# Editing a minibinder against 7,8-dihydroneopterin aldolase

The target is 7,8-dihydroneopterin aldolase from Marinomonas.

Target sequence: MKDIVFIEELKVLAVIGVYEWEKSIQQELLLDLEMEHDNRVPAQTDDLSKTLDYEAISNFITTFCTERQFELIETLAERLSEEVIQIFSVSALTLTVRKPGAVSAARSVGVKLYRTA

Starting binder: SAREERLRQQSYRVLTLAHETARKHPEDPEIEKAVYDAAILASANRTEAHFAEAERILRELLARQ

Predicted starting complex, target first:
Amino acid sequence: MKDIVFIEELKVLAVIGVYEWEKSIQQELLLDLEMEHDNRVPAQTDDLSKTLDYEAISNFITTFCTERQFELIETLAERLSEEVIQIFSVSALTLTVRKPGAVSAARSVGVKLYRTA
Amino acid sequence: SAREERLRQQSYRVLTLAHETARKHPEDPEIEKAVYDAAILASANRTEAHFAEAERILRELLARQ
């Protein structure tokens, strides 16, 4: 059975959007991550095998979003998923990125991606 | 906290109004500048007062025609 580490509703600020007025402001995005850890190798030392560090991952995501600019949330999601999988050795990632406020009749709109190492 | 949630909801309303105003008045440079200024006002200090003022401005713009 694979372990899942999750981060639910991580709030980050990002410059995101296609309109000129969006390119000068930071907007809040809400991120959910579900990460399978490649902790399936039968190891006797459980400390290392259980150290998928959700605090470090959260800090990386926050920095990634604040230091970069994107027009499409799809692009942000694609690039972020690639980096998280590579840097933290995540075997599979489900990433949801929500942009609240973009459609008045909806709580939010967003994208959901599935990626594997 | 309740304050953080209220500020978040205010910011979402400002963003919604900005999108609606820009869509209603496409290619209007006076409106585009006003939307930009309201968005900057809301983002400068992310306070209740700044969000409320941005919302007020955008609602006035949206109500035109």

All structures and effects on binding here are computed, not measured.

## Glutamine in place of Leu15, tryptophan in place of Ala39

Binder Leu15 rests against target Trp21 and Gln27, and binder Ala39 against target Ile25. Should I worry that these edits might wreck binding?

Yes, binding is predicted to worsen, so the start remains the running best. The model cannot place this design reliably, leaving the cause open.

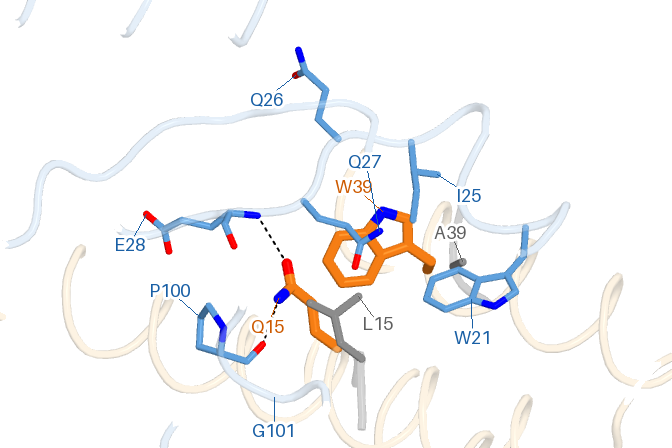
Glutamine in place of Leu15 and tryptophan in place of Ala39 near target Trp21, Ile25 and Gln27, with old side chains gray, new ones orange and the target's blue. These views use one predicted model apiece and draw its polar contacts as dashes; the text follows the consensus of the predictions, so the two can differ.

## Serine in place of Ala22

Binder Ala22 only grazes target Trp21. Is serine worth trying?

Probably, yes. A gain in binding is predicted, and this becomes the running best. Serine meets target Tyr19 and hydrogen-bonds to Trp21, so its hydroxyl likely adds a polar link with little extra bulk.

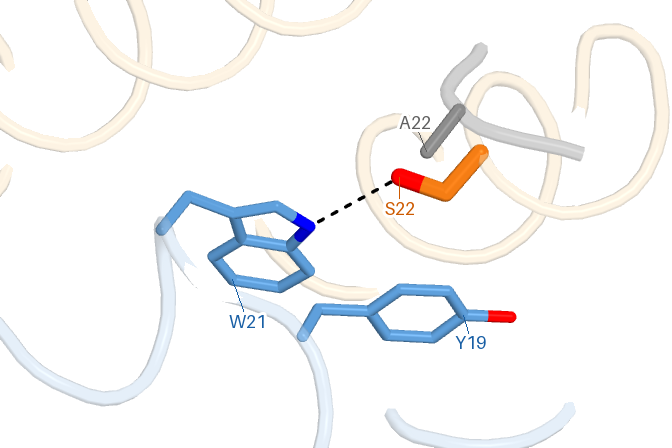
Serine in place of Ala22, beside target Tyr19 and Trp21.

## Leucine in place of Tyr12, tyrosine in place of His19

Binder Tyr12 touches target Pro100 and hydrogen-bonds to Glu28. Binder His19 lies against target Tyr19, Trp21 and Ala102, bonding to Glu22 and the Gly101 backbone. Would these edits help or hurt?

Help, by prediction, and both carry forward. Leucine keeps only the Pro100 contact. The new tyrosine also presses against target Glu22 and Gly101, and hydrogen-bonds to Glu22, Gln27 and Lys99. Either edit could account for the gain.

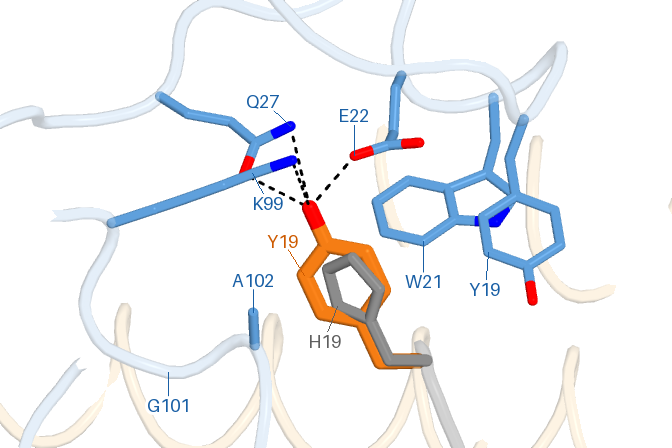
Tyrosine in place of His19, among target Tyr19, Trp21, Glu22, Gln27 and Lys99.

## Serine in place of Thr16, valine in place of Ile40

Binder Thr16 hydrogen-bonds to the target's Gly101 backbone and touches Ser104, while binder Ile40 leans on target Ser24. Should I worry about shrinking both?

No, binding is expected to improve, and both edits join the running best. Serine keeps the Gly101 bond, valine just brushes target Ser24 and Ile25, and binder Tyr36 reaches target Glu20. Less bulk may let the helices settle better.

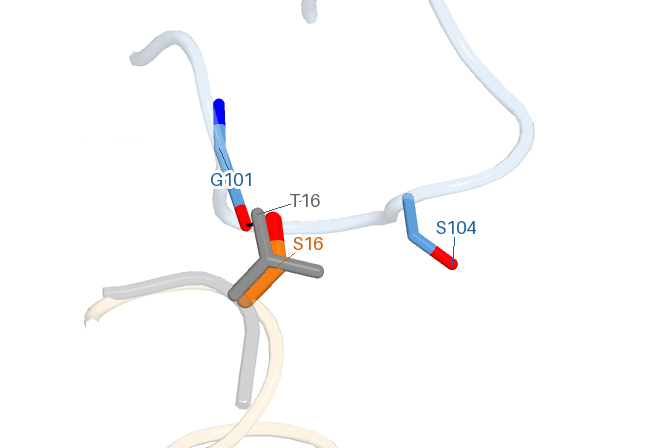
Serine in place of Thr16, near target Gly101 and Ser104.

## Arginine in place of Leu15, threonine in place of Ser16

Binder Leu15 contacts target Trp21 and Gln27, and binder Ser16 bonds to target Gly101. Are these edits worth it?

Probably not; predicted binding falls sharply. Arginine hydrogen-bonds to target Gln27 and the Glu28 and Pro100 backbones but leaves Trp21, while threonine regains target Ser104. Trading nonpolar packing for a partly buried charge may cost more than the bonds repay.

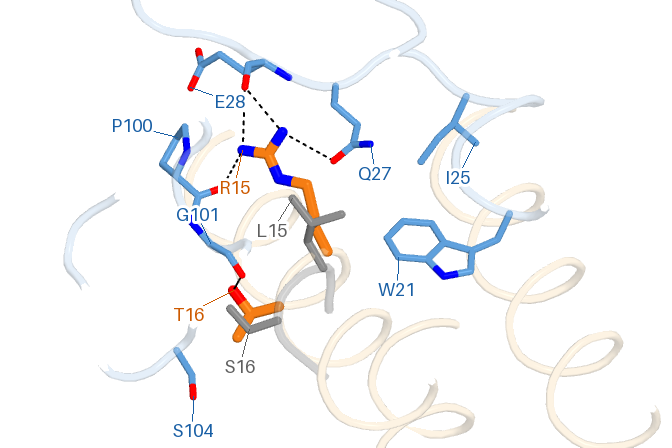
Arginine in place of Leu15 and threonine in place of Ser16, near target Trp21, Gln27 and Gly101.

## Histidine in place of Ser16, tryptophan in place of Val35

Binder Ser16 bonds to target Gly101, and binder Val35 sits against target Trp21. Would rings here help or hurt?

Hurt, and badly, the prediction says. No dependable bound structure emerges, so crowding by either ring is only a guess.

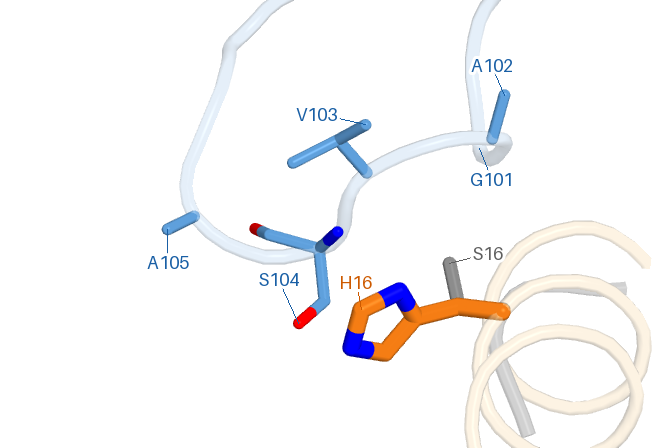
Histidine in place of Ser16, overlaid on the earlier design's pose near target Gly101 and Ser104.

## Phenylalanine in place of Tyr19, alanine in place of Glu20

Binder Tyr19 hydrogen-bonds to target Glu22, Gln27 and Lys99, and binder Glu20 to target Ser104. Should I fear losing these polar groups?

No, predicted binding is about the same, and the running best stands. Those bonds all vanish, but phenylalanine retains the ring's packing, which may be what matters most.

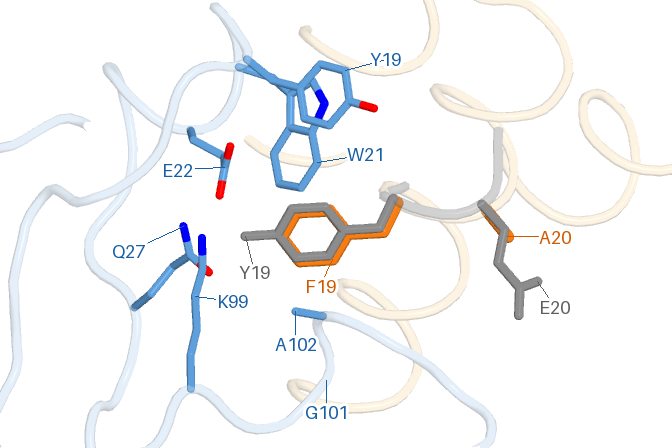
Phenylalanine in place of Tyr19 and alanine in place of Glu20, near target Trp21, Glu22 and Lys99.

## Tyrosine in place of Leu12, leucine in place of Ser22

Binder Leu12 touches target Pro100, while binder Ser22 meets target Tyr19 and bonds to Trp21. Is this pair worth a try?

Probably not; a large loss of binding is predicted. Tyrosine recovers its bond to target Glu28, but the new leucine merely touches target Trp21. Losing serine's contacts is a plausible cause, though tyrosine may share the blame.

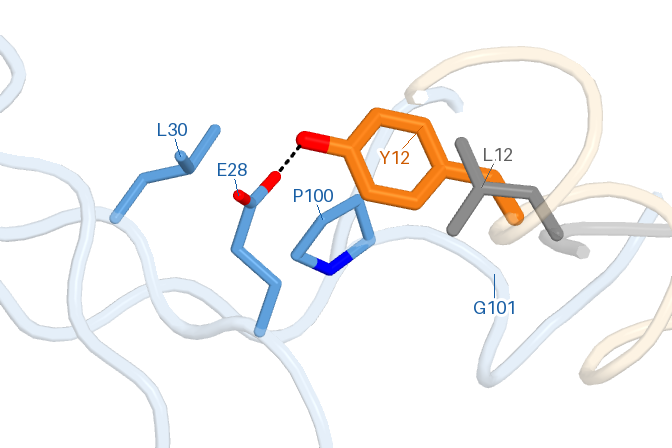
Tyrosine in place of Leu12, near target Glu28 and Pro100.

## Histidine in place of Tyr19

Binder Tyr19 nestles among target Tyr19, Trp21, Glu22, Gly101 and Ala102. Would histidine alone help or hurt?

Neither, really, in the model, so tyrosine stays. Histidine still meets target Tyr19, Trp21 and Ala102 and bonds to Glu22, which apparently suffices.

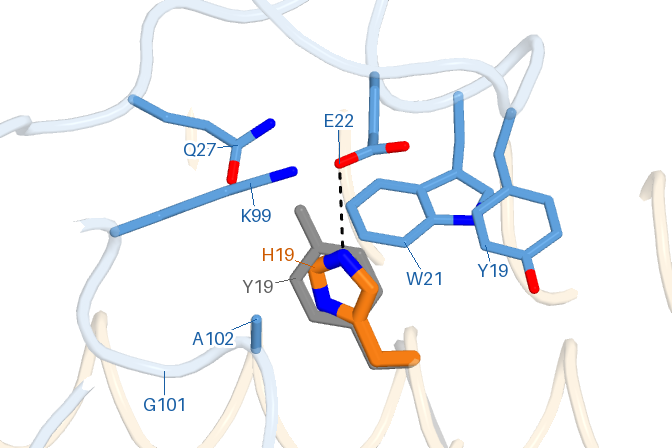
Histidine in place of Tyr19, among target Tyr19, Trp21, Glu22 and Ala102.

## Lysine in place of Tyr19

Binder Tyr19 spans from target Trp21 to the Gly101 loop. I'm worried lysine might spoil binding. Should I be?

Yes, weaker binding is predicted. Lysine touches target Trp21 and bonds to Gln27, but brings positive charge close to Lys99. Repulsion and lost ring packing probably both contribute.

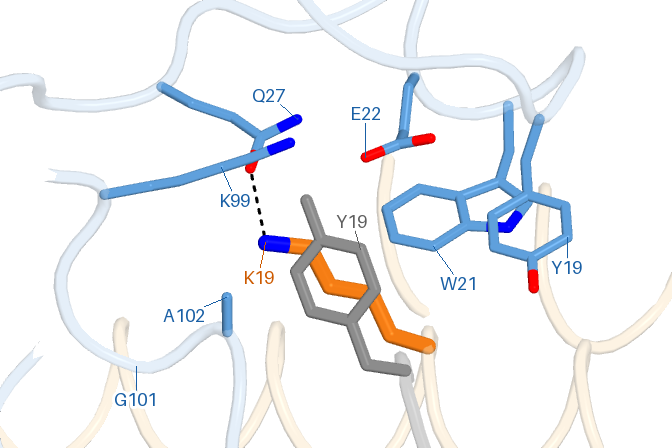
Lysine in place of Tyr19, near target Trp21, Gln27 and Lys99.

## Tyrosine in place of Ala18, leucine in place of Glu20

Binder Ala18 lies against target Trp21, and binder Glu20 bonds to target Ser104. Are these edits worth making?

Probably not; computed binding drops steeply. The binder's placement is too uncertain for contacts to explain why.

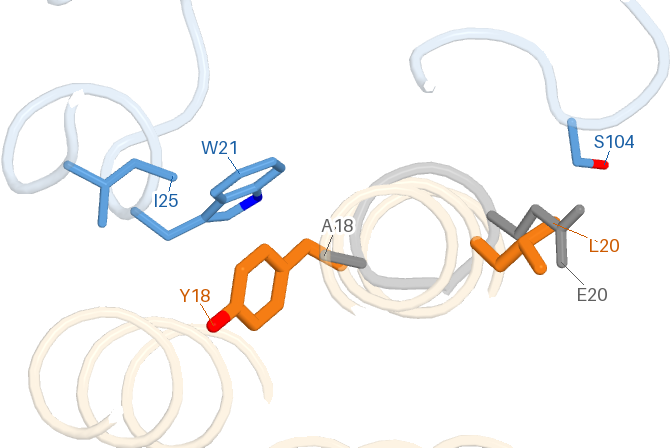
Tyrosine in place of Ala18 and leucine in place of Glu20, with target Trp21, Ile25 and Ser104.

## Histidine in place of Tyr19, valine in place of Ala39

Binder Tyr19 and Ala39 both touch target Trp21. Would these edits help or hurt the interaction?

Neither, by prediction, and they are not kept. Histidine holds on to target Trp21, and valine touches both Trp21 and Ile25. Position 39 seems to tolerate a little bulk without rewarding it.

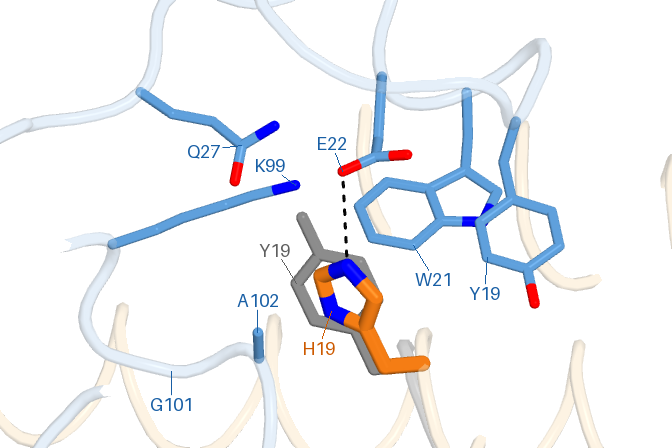
Histidine in place of Tyr19, near target Trp21, Glu22 and Ala102.

## Alanine in place of Arg23, glutamine in place of Ser43

Binder Arg23 hydrogen-bonds to the target's Ala102 backbone, and binder Ser43 touches target Ile25. Should these edits worry me?

No, they seem to leave modelled binding alone, and the running best is unchanged. Alanine only skims target Tyr19, while glutamine stays on Ile25. The Ala102 bond looks dispensable.

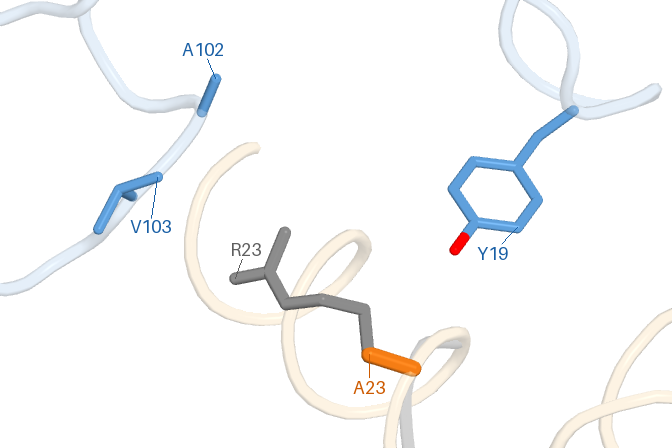
Alanine in place of Arg23, near target Tyr19, Ala102 and Val103.

## Asparagine in place of Arg8, tryptophan in place of Ala18

Binder Arg8 forms a salt bridge with target Glu28, and binder Ala18 abuts target Trp21. Is it worth changing both?

Probably not; binding is predicted to fall a long way. With no trustworthy model of the complex, a lost salt bridge and crowding at Trp21 are both possible causes.

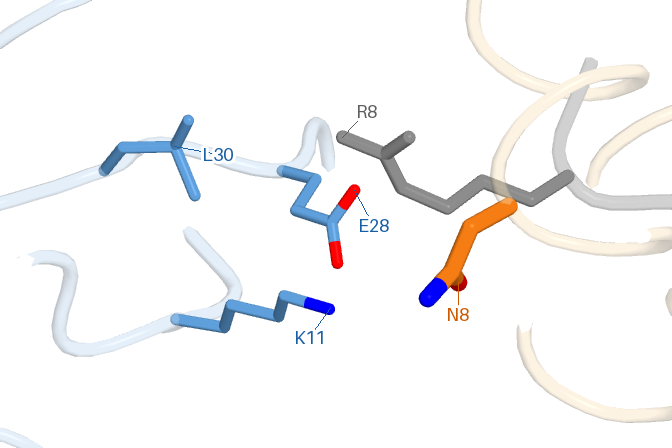
Asparagine in place of Arg8, with target Lys11, Glu28 and Leu30.

## Tyrosine in place of Ala18

Binder Ala18 offers target Trp21 just a methyl group. Would tyrosine alone help or hurt?

Hurt, according to the prediction. Tyrosine reaches target Trp21 and Ile25, but binder Tyr19, Tyr36 and Ala39 each lose an interaction, suggesting that the ring pushes its neighbors off the target.

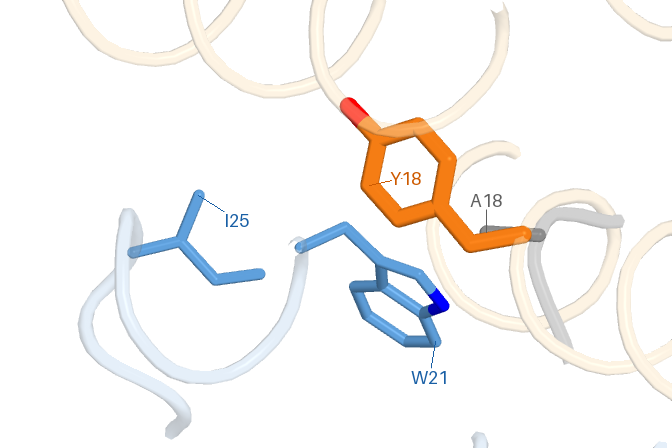
Tyrosine in place of Ala18, beside target Trp21 and Ile25.

## Histidine in place of Tyr19, leucine in place of Val35

Binder Tyr19 and Val35 both press against target Trp21. Is there reason to worry about these edits?

Yes, binding is expected to weaken. Both new residues still touch Trp21, but binder Glu20 loses its bond to target Ser104, and binder Tyr36 leaves target Glu20. Since histidine alone is neutral, leucine's bulk is the likelier cause.

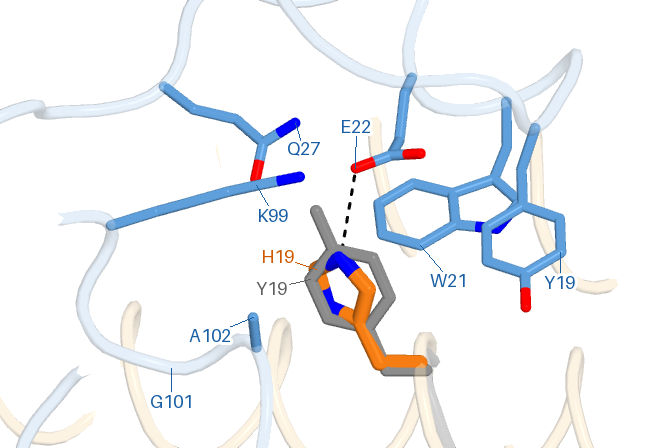
Histidine in place of Tyr19, near target Trp21, Glu22 and Lys99.

## Tyrosine in place of Arg8, valine in place of Leu12

Binder Arg8 pairs with target Glu28, and binder Leu12 rests on target Pro100. I'm thinking about these edits. Worth it?

Probably not; predicted binding is far weaker. Each new residue touches the same partner, but the salt bridge is gone. That may explain the loss, though valine's shorter reach and poorer fit to helices could contribute.

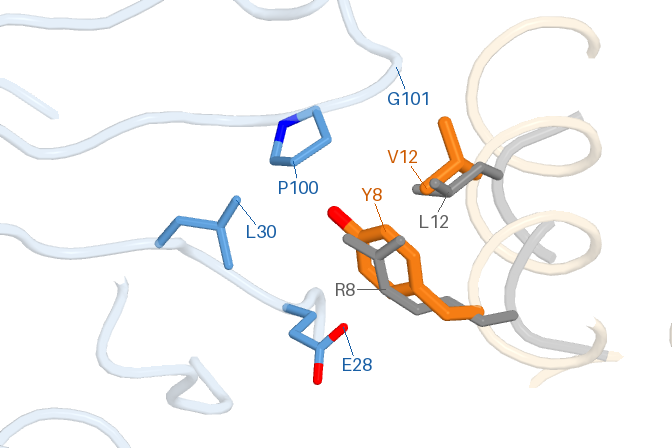
Tyrosine in place of Arg8 and valine in place of Leu12, near target Glu28 and Pro100.

## Histidine in place of Tyr19, glutamate in place of Ser43

Binder Tyr19 bonds to target Glu22, Gln27 and Lys99, and binder Ser43 contacts target Ile25. Would this pair help or hurt?

Help, the model says, making this the running best. Histidine keeps the Glu22 and Lys99 bonds, glutamate lies against Ile25, and binder Ser16 now bonds backbone to backbone with target Gly101. Histidine's neutrality on its own points to glutamate, although the contacts do not show why.

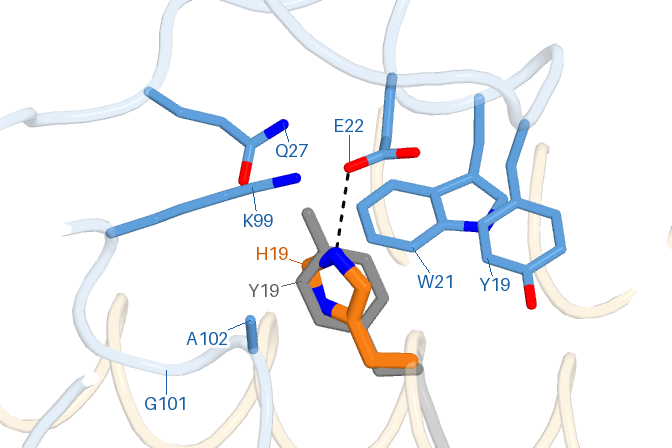
Histidine in place of Tyr19, among target Tyr19, Trp21, Glu22 and Lys99.

## What does this target want from a binder?

The best design overall is predicted to bind far better than the start. It carries Leu12, Ser16, Ser22, Val40 and Glu43, with position 19 back at histidine.

Final binder: SAREERLRQQSLRVLSLAHETSRKHPEDPEIEKAVYDAAVLAEANRTEAHFAEAERILRELLARQ

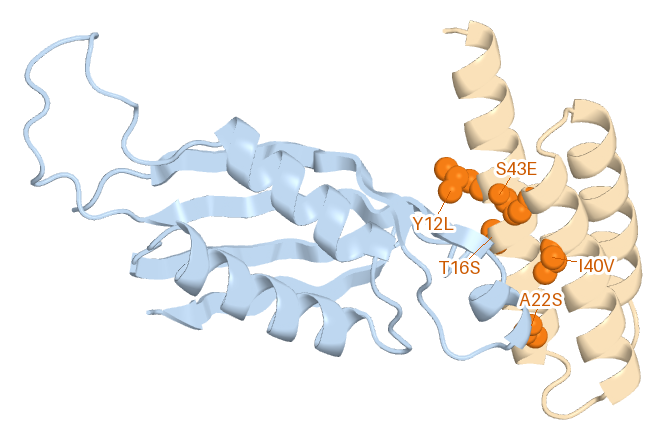
The final complex, with the target pale blue, the binder pale orange and side chains that differ from the start as orange spheres.

The predictions favor a snug fit around target Trp21, built from binder Leu15, a small Ala18, a compact Val35 and a hydrogen-bonding Ser22. At binder position 19 they favor a ring, with histidine, tyrosine and apparently phenylalanine serving about equally.

Evidence from paired edits is less direct. It supports binder Arg8 opposite target Glu28, leucine at 12 on target Pro100, serine at 16 beside target Gly101, valine at 40 near target Ser24, and glutamate at 43 by target Ile25.

The predictions argue against a large ring at binder position 18 and lysine at 19, and probably against polar residues at 15 and extra bulk at 16, 22 or 35. More hydrogen bonds do not reliably improve predicted binding, so preserving the packing around target Trp21 appears to come first.